The surface this nanobody covers is a stretch of strand rich in histidine and glutamate, flanked by helices that offer both charged and aromatic side chains. It belongs to a bacterial GIY-YIG nuclease family protein.

Target sequence: MSYHTYILKSESHGTYYYGCSEDVEERLKQHNAGRVRYTKGRRPWKLHHVEEFETRSEARKRESFFKSIDGYTFLKSAGII

Starting nanobody: QVQLVETGGGLVQPGGSLRLSCTASGYTFSKYSMNWVRQAPGKGLEWLSGITSNGRLRYYVDSVKGRFTISRDNAKNTLYLQMNSLQPDDTAVYFCARHDPRDPSGPFAYWGQGTQVTVSS

Backbone model:
């Protein structure tokens, strides 16, 4: 069973959303169905980047890193965003 | 010992196509996501595409979406990048790369030596 840290990109605004899930495909459907208050206003979203982990703790730690200033610097330098 | 070896680069005319391969050894290929990145002369790294360990999710930077297709064959320990509609701006060394989930703050931990793609008339 895998845990995922994911990055979505808004097709309408070009902004990014960071999250984690066991089922990225189902979670993306929820975002695009308007079931997530934070993301519904900038639909549609596409899957931009994914990382896989064996544990939920690893995936949450990676998500927190992406949301930090150091994570932003890393994502820019690697060309991911 | 993790080894990643890229092949399939070369010289192609604008509008042409190439298929890159990356053969992996030294680890259980089917357990890891894989990525393609490139670096043009004198430029920084550019992440292009990724694919999950089981191949179900494939994702791309906007500049290559619709032109490039990532795929993998876990039985052959091989990652692919099909590149269509190539333009001079696609000229670069192309690398396959794997991240290390135990270093959550680090860059991709493993890289191949790269294969040169040159798009020129």
């Amino acid at each position: 069973m895998s845990y995922h840290t994911y990055i979505l990109k808004s097709e309408s605004h070009g902004t990014y959303y960071y999250g984690c899930s066991e089922d990225v495909e189902e979670r993306l459907k929820q975002h695009n169905a308007g079931r997530v208050r934070y993301t519904k206003g900038r639909r549609p979203w596409k899957l931009h980047h994914v990382e896989e982990f064996e544990t939920r703790s690893e995936a949450r730690k990676r998500e927190s890193f992406f949301k930090s200033i150091d994570g932003y610097t890393f994502l820019k330098s690697a060309g991911i965003i | 010992q993790v080894q990643l070896v890229e092949t399939g680069g070369g010289l192609v005319q604008p509008g042409g196509s190439l298929r890159l391969s990356c053969t992996a050894s030294g680890y259980t290929f089917s357990k890891y996501s894989m990525n393609w990145v490139r670096q043009a002369p004198g430029k920084g790294l550019e992440w292009l595409s990724g694919i999950t360990s089981n191949g179900r999710l494939r994702y791309y930077v906007d500049s290559v979406k619709g032109r490039f297709t990532i795929s993998r064959d876990n039985a052959k320990n091989t990652l692919y990048l099909q590149m269509n509609s190539l333009q001079p701006d696609d000229t670069a060394v192309y690398f396959c790369a794997r991240h290390d989930p135990r270093d959550p703050s680090g860059p991709f931990a493993y890289w191949g030596q790269g294969t040169q793609v040159t798009v020129s008339s």

Numbering is sequential along each chain, not by an antibody scheme, and residues are the binder's unless marked as the target's. All structures and binding effects here are computed rather than measured, and may be mistaken.

At the start, CDR2 lies along target Leu47 to Glu52, while CDR3 reaches target Glu51, Phe53 and the helical residues beyond. In the framework, Trp47 rests on target His48, His49 and Ile80, and Asp62 forms salt bridges with target Lys9 and Lys46. Each candidate is built on the parent sequence, the best design so far.

## Candidate 1

The changes are serine 53 to glycine, histidine 99 to serine and serine 105 to asparagine. The predicted hold on the target is looser. Gly53 keeps a backbone hydrogen bond to target Glu52 but has no hydroxyl for the side-chain bond. Ser99 trades packing on target Glu51 for hydrogen bonds to target Glu51 and Arg62, which apparently do not compensate. The parent sequence stays.

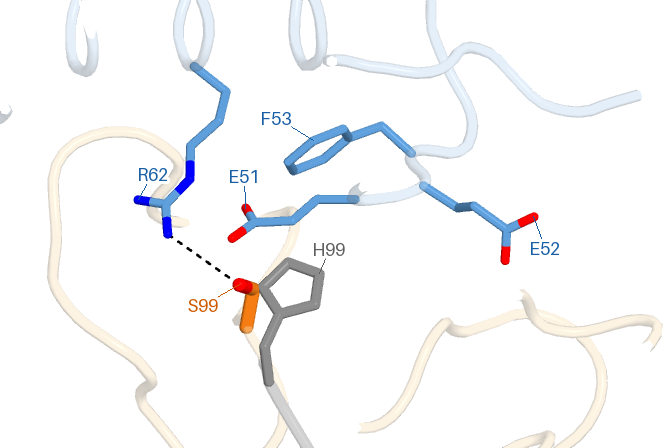
Histidine 99 to serine, with the old side chain gray, the new one orange, and target Glu51, Glu52, Phe53 and Arg62 blue. Each close-up shows one of several predicted models, with close polar atoms joined by dashes; a bond that most other predictions lack is treated as absent in the text.

## Candidate 2

Checked in silico, arginine 56 to tyrosine, leucine 57 to isoleucine and tyrosine 59 to phenylalanine look like a downgrade. Position 56 gives up its salt bridge to target Glu25, and Ile57, branched nearer the backbone, loses target Val24 and Leu47. Without a hydroxyl, Phe59 cannot hydrogen-bond to the backbone of target Val50. Any of these losses could matter.

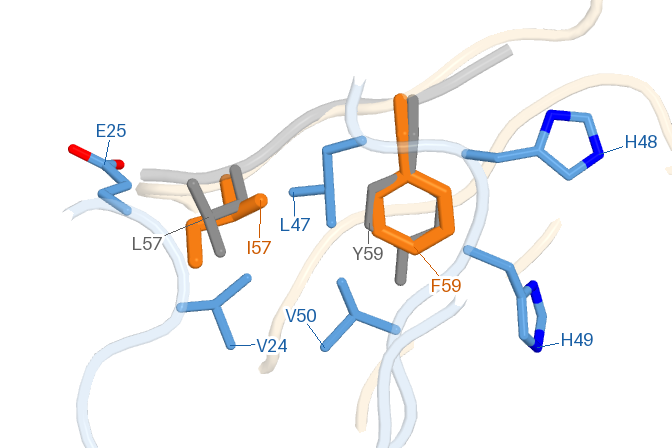
Tyrosine 59 to phenylalanine and leucine 57 to isoleucine, near target Val24, Glu25 and Leu47 to Val50.

## Candidate 3

For binding, serine 105 to aspartate with glycine 106 to alanine is predicted to be harmful. Ser105 sits against target Phe65, whereas aspartate only grazes it. A carboxylate is costly to strip of water, which may make it a poor neighbour for an aromatic ring.

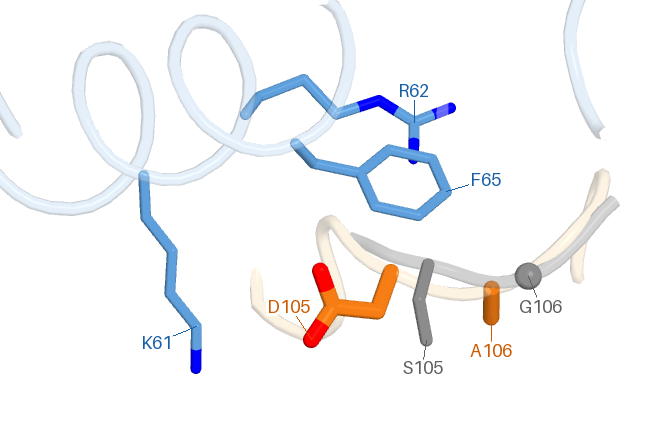
Serine 105 to aspartate and glycine 106 to alanine, beside target Lys61, Arg62 and Phe65.

## Candidate 4

Modelling tyrosine 32 to asparagine, threonine 52 to lysine and leucine 57 to isoleucine suggests much poorer binding. No reliable bound arrangement emerges, so the new contacts are unknown. Thr52 lies against target Glu52, and lysine may be too long for that spot despite its complementary charge.

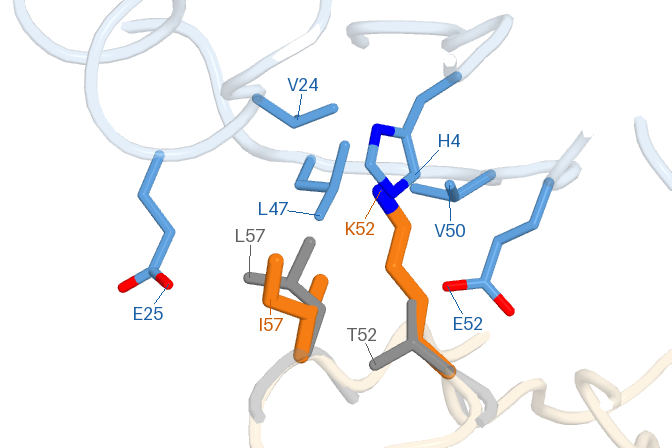
Threonine 52 to lysine and leucine 57 to isoleucine, laid onto the parent's pose near target Glu25, Leu47, Val50 and Glu52.

## Candidate 5

The binder bearing serine 53 to proline and aspartate 103 to proline is predicted to fall far below the parent sequence. Its placement on the target is uncertain. Proline has neither an amide hydrogen nor a hydroxyl, so it probably forfeits Ser53's hydrogen bonds to target Glu52. Asp103 has no lasting contact, though proline there could distort CDR3.

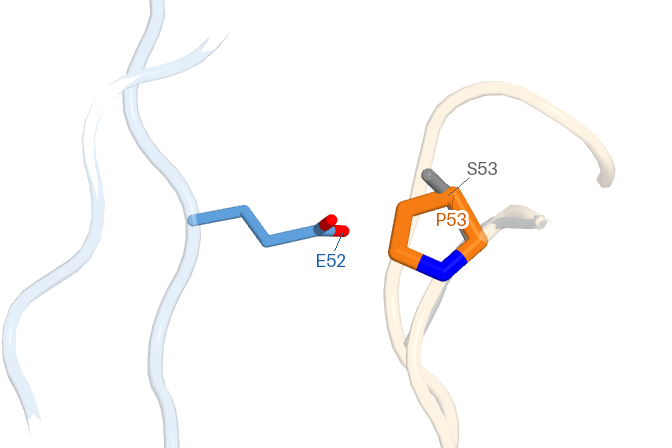
Serine 53 to proline, overlaid on the parent's pose beside target Glu52.

## Candidate 6

The changes are threonine 52 to serine, proline 101 to alanine and proline 107 to aspartate. The modelled hold is looser. Ser52 and Ala101 now only brush their respective partners, target Glu52 and Phe53, while Asp107 still meets target Phe74. Trimming side chains along the strand plausibly costs useful packing.

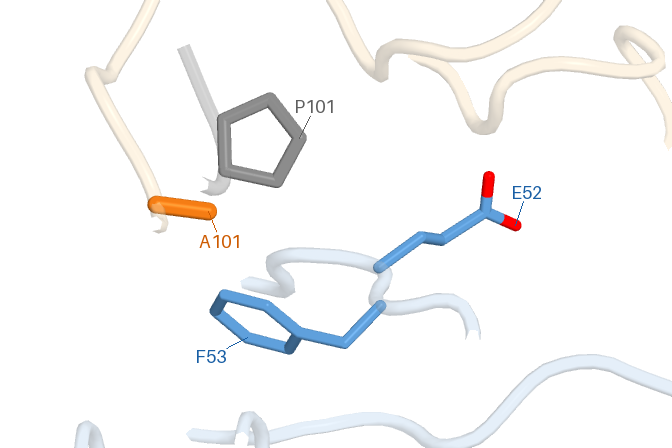
Proline 101 to alanine, next to target Glu52 and Phe53.

## Candidate 7

In silico, arginine 56 to phenylalanine, leucine 57 to tyrosine and glycine 106 to tyrosine look like a severe downgrade. The binder cannot be placed with confidence, so contacts offer no explanation. Rigid rings may fit badly where the parent meets target Val24, Glu25 and Leu47.

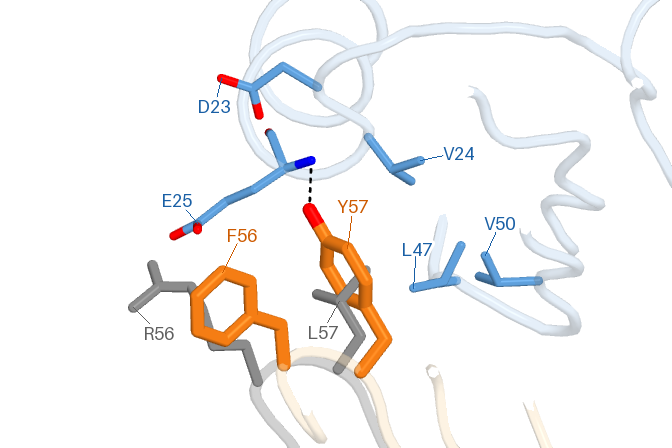
Leucine 57 to tyrosine and arginine 56 to phenylalanine, with target Val24, Glu25 and Leu47.

## Candidate 8

For binding, arginine 56 to lysine, histidine 99 to isoleucine and proline 107 to glycine are predicted to be beneficial. Ile99 keeps the packing on target Glu51, and Pro101 gains target Arg62. Yet position 56 loses its salt bridge, and Gly107 scarcely reaches target Phe74. The contacts do not readily explain the gain, though glycine may let CDR3 settle differently. All three substitutions enter the parent sequence.

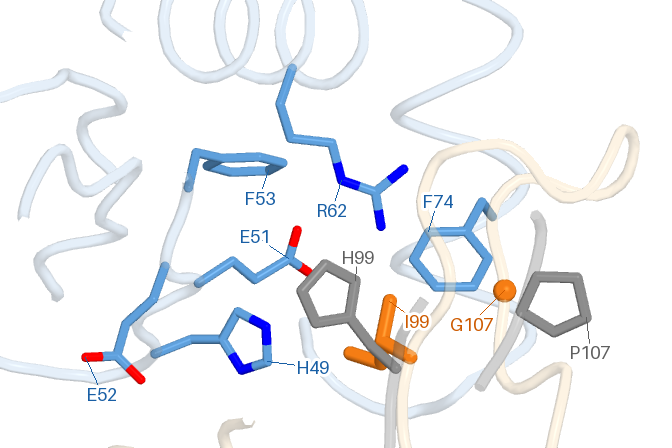
Histidine 99 to isoleucine and proline 107 to glycine, among target Glu51, Phe53, Arg62 and Phe74.

## Candidate 9

Modelling tyrosine 59 to alanine, glycine 107 to arginine and phenylalanine 108 to tyrosine suggests poorer binding. Ala59 still touches target His48 and His49 but loses target Leu47 and Val50, hydrogen bond included. Arg107 and Tyr108 make only glancing contacts, so little seems to replace the missing ring.

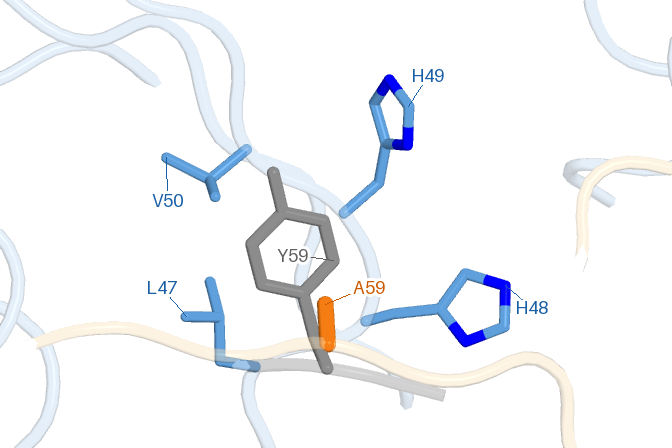
Tyrosine 59 to alanine, over target Leu47 to Val50.

## Candidate 10

The binder bearing aspartate 103 to asparagine and glycine 106 to alanine is predicted to outperform the parent sequence by far. Position 103 still has no stable contact, and Ala106 keeps glycine's backbone hydrogen bond to target Arg62. New packing appears elsewhere: Leu45 on target Ala78, Ile99 on target Phe53 and Pro104 on target Lys61. Removing a charge and stiffening the backbone may reseat the loop. Both substitutions are carried forward, and alanine's presence here points suspicion at Asp105 in candidate 3.

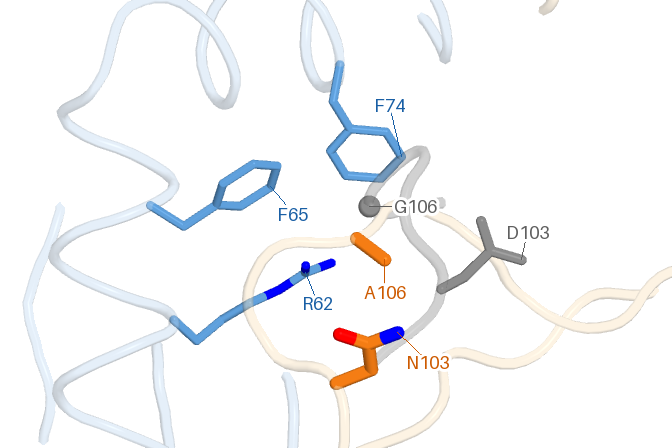
Glycine 106 to alanine and aspartate 103 to asparagine, with target Arg62, Phe65 and Phe74.

## Candidate 11

The changes are tyrosine 59 to glutamine, proline 101 to tyrosine and glycine 107 to phenylalanine. The predicted hold is much looser. Gln59 lacks the hydrogen bond to target Val50. Phe107 finds target Phe74 and Ala78, and Tyr101 covers target Glu51 and Phe53, but Ile99 loses that same pair. The added bulk may simply displace existing packing.

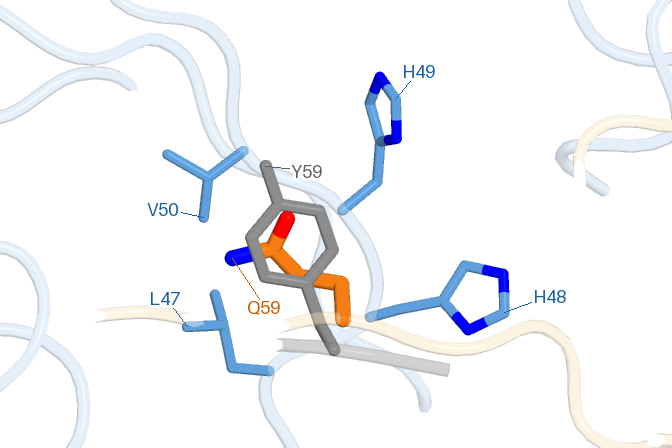
Tyrosine 59 to glutamine, against target Leu47 to Val50.

## Candidate 12

Checked computationally, serine 33 to threonine with alanine 109 to glycine looks like a major downgrade. Thr33 gains hydrogen bonds to target Glu52, and position 109 has no persistent contact either way, so the contacts leave this unexplained. An extra methyl at 33 or a floppier CDR3 base might disturb the binder's own shape.

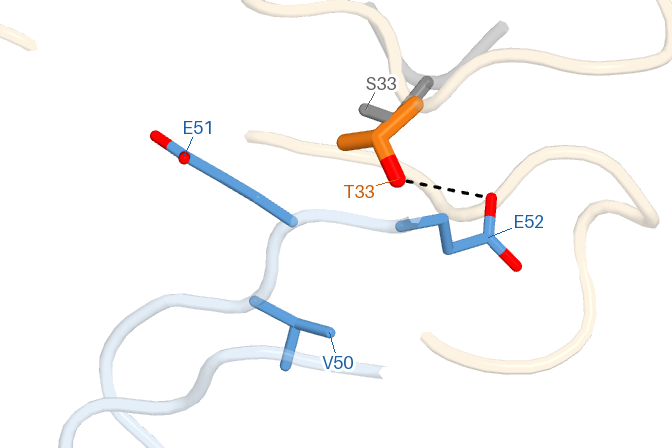
Serine 33 to threonine, near target Val50, Glu51 and Glu52.

## Candidate 13

For binding, serine 33 to threonine, arginine 102 to serine and serine 105 to aspartate are predicted to be very harmful. Thr33 again bonds to target Glu52, position 102 still skims target Glu58, and Asp105 stays on target Phe65. No lost contact accounts for the drop, but Thr33 and Asp105 each recur from a losing candidate, making both suspects.

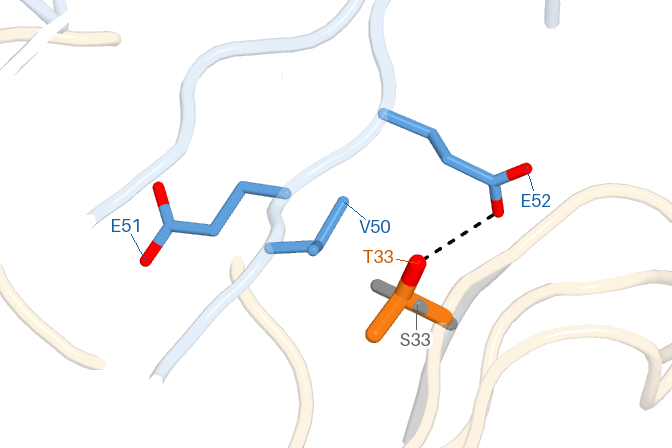
Serine 33 to threonine, with target Val50 to Glu52.

## Candidate 14

Modelling threonine 52 to isoleucine, proline 101 to asparagine and serine 105 to threonine suggests better binding. The larger, nonpolar Ile52 keeps target Glu52 and adds target Val50, a natural hydrophobic partner. Asn101 retains target Phe53, reaches target Met1 and hydrogen-bonds to the backbone of target Glu52. Thr105 remains on target Phe65. Credit cannot be divided, and all three join the parent sequence.

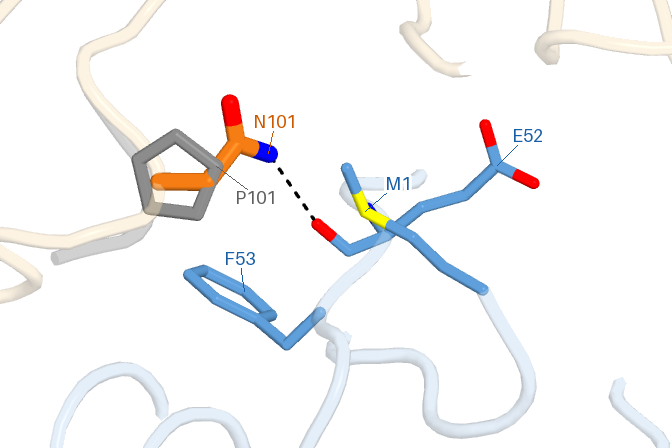
Proline 101 to asparagine, beside target Met1, Glu52 and Phe53.

## Candidate 15

The binder bearing leucine 57 to isoleucine and asparagine 101 to serine is expected to underperform the parent sequence by a wide margin. Ile57 again loses target Leu47. The shorter Ser101 keeps target Phe53 but loses target Met1 and the backbone bond to target Glu52. Both side chains may lack the necessary reach.

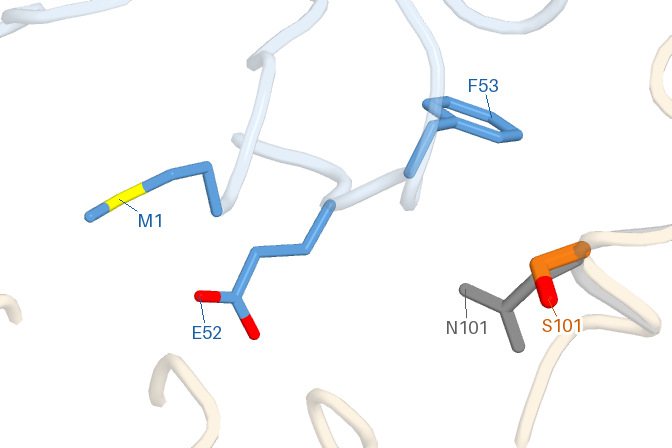
Asparagine 101 to serine, near target Met1, Glu52 and Phe53.

## Candidate 16

The changes are asparagine 101 to aspartate and alanine 106 to tyrosine. The computed hold is far looser. Aspartate has asparagine's shape but no side-chain hydrogen to donate, which may explain why the bond to target Glu52 disappears. Contact with target Met1 goes too. Tyr106 preserves the backbone bond to target Arg62, but its ring adds no packing.

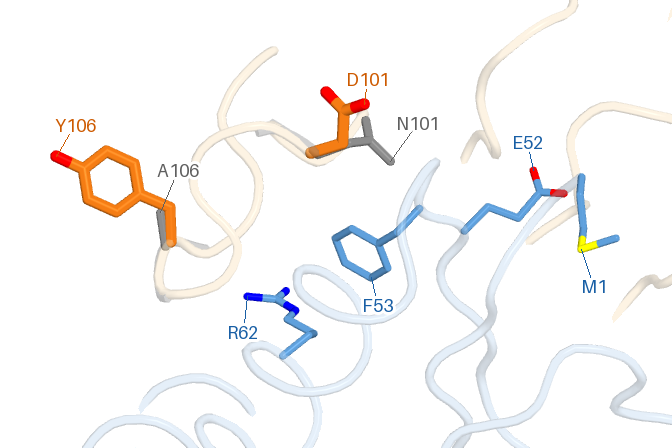
Asparagine 101 to aspartate and alanine 106 to tyrosine, with target Met1, Glu52, Phe53 and Arg62.

## Candidate 17

In silico, asparagine 101 to proline with arginine 102 to serine looks like a wash. Pro101 gives up the hydrogen bond to target Glu52 yet keeps target Met1 and Phe53, while Ser102, like arginine, hardly meets target Glu58. Packing at 101 may therefore matter more than that bond, which tempers the reading of candidates 14 to 16. The parent sequence stays.

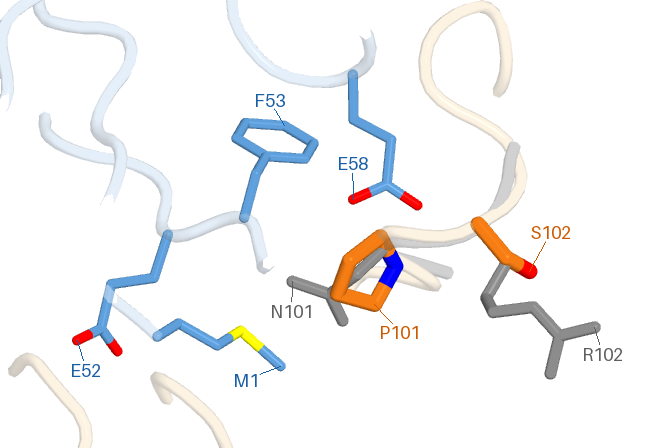
Asparagine 101 to proline and arginine 102 to serine, with target Met1, Glu52, Phe53 and Glu58.

## Candidate 18

For binding, serine 53 to glycine, tyrosine 59 to asparagine and phenylalanine 108 to asparagine are predicted to be harmful. Gly53 again drops the side-chain bond to target Glu52. Asn59 bonds to the backbone of target His48 but leaves target His49 and Val50, and Asn108 abandons target Phe74 and Ile80. Small amides seem poor replacements for these rings.

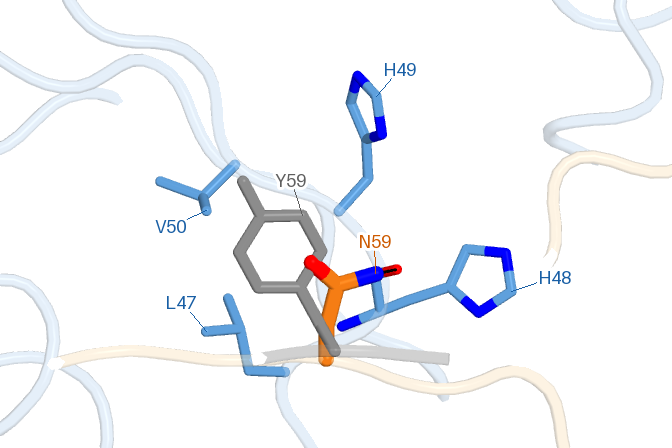
Tyrosine 59 to asparagine, along target Leu47 to Val50.

## Candidate 19

Modelling isoleucine 99 to tryptophan and asparagine 101 to tyrosine suggests far poorer binding. Trp99 leaves target Glu51 and Phe53 for target Phe74, while Phe108 loses target Phe74 and Ile80, as though crowded out. Tyr101 keeps the bond to target Glu52 but loses target Met1.

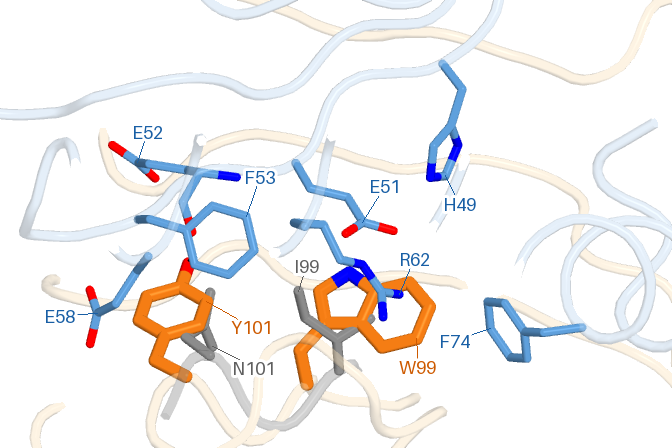
Asparagine 101 to tyrosine and isoleucine 99 to tryptophan, among target Glu51, Glu52, Phe53 and Phe74.

## What the predictions favor

The best design is candidate 14, which also carries the substitutions of candidates 8 and 10. Its interface is modelled with confidence, and it is predicted to bind far better than the start.

Final sequence: QVQLVETGGGLVQPGGSLRLSCTASGYTFSKYSMNWVRQAPGKGLEWLSGIISNGKLRYYVDSVKGRFTISRDNAKNTLYLQMNSLQPDDTAVYFCARIDNRNPTAGFAYWGQGTQVTVSS

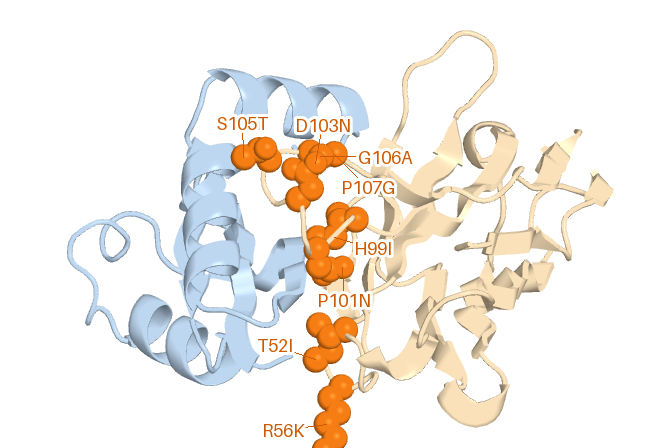
The final complex, with the target pale blue, the binder pale orange, and side chains that differ from the start as orange spheres.

Because substitutions come in groups, preferences at single positions are inferences. Along the target's strand, the predictions favor tyrosine at 59, whose ring covers target His48 to Val50 while its hydroxyl bonds to the backbone. They favor serines at 33 and 53 for target Glu52, leucine at 57 to reach target Leu47, and medium-sized hydrophobic side chains at 52 and 99. Position 101 accepts asparagine or proline, ideally touching both target Met1 and Phe53.

Toward the helices, they favor a small neutral residue at 105 against target Phe65, asparagine at 103, compact residues at 106 and 107, and phenylalanine at 108 against target Phe74 and Ile80. Framework Trp47 and Asp62 also support the interface, though neither is varied.

The predictions argue against new aromatic bulk in CDR3, aspartate at 101 or 105, threonine at 33, and any replacement of Ser53 or Tyr59. On this surface, an added hydrogen bond does not by itself promise better predicted binding, and side chains sized to preserve their neighbours' packing tend to fare best.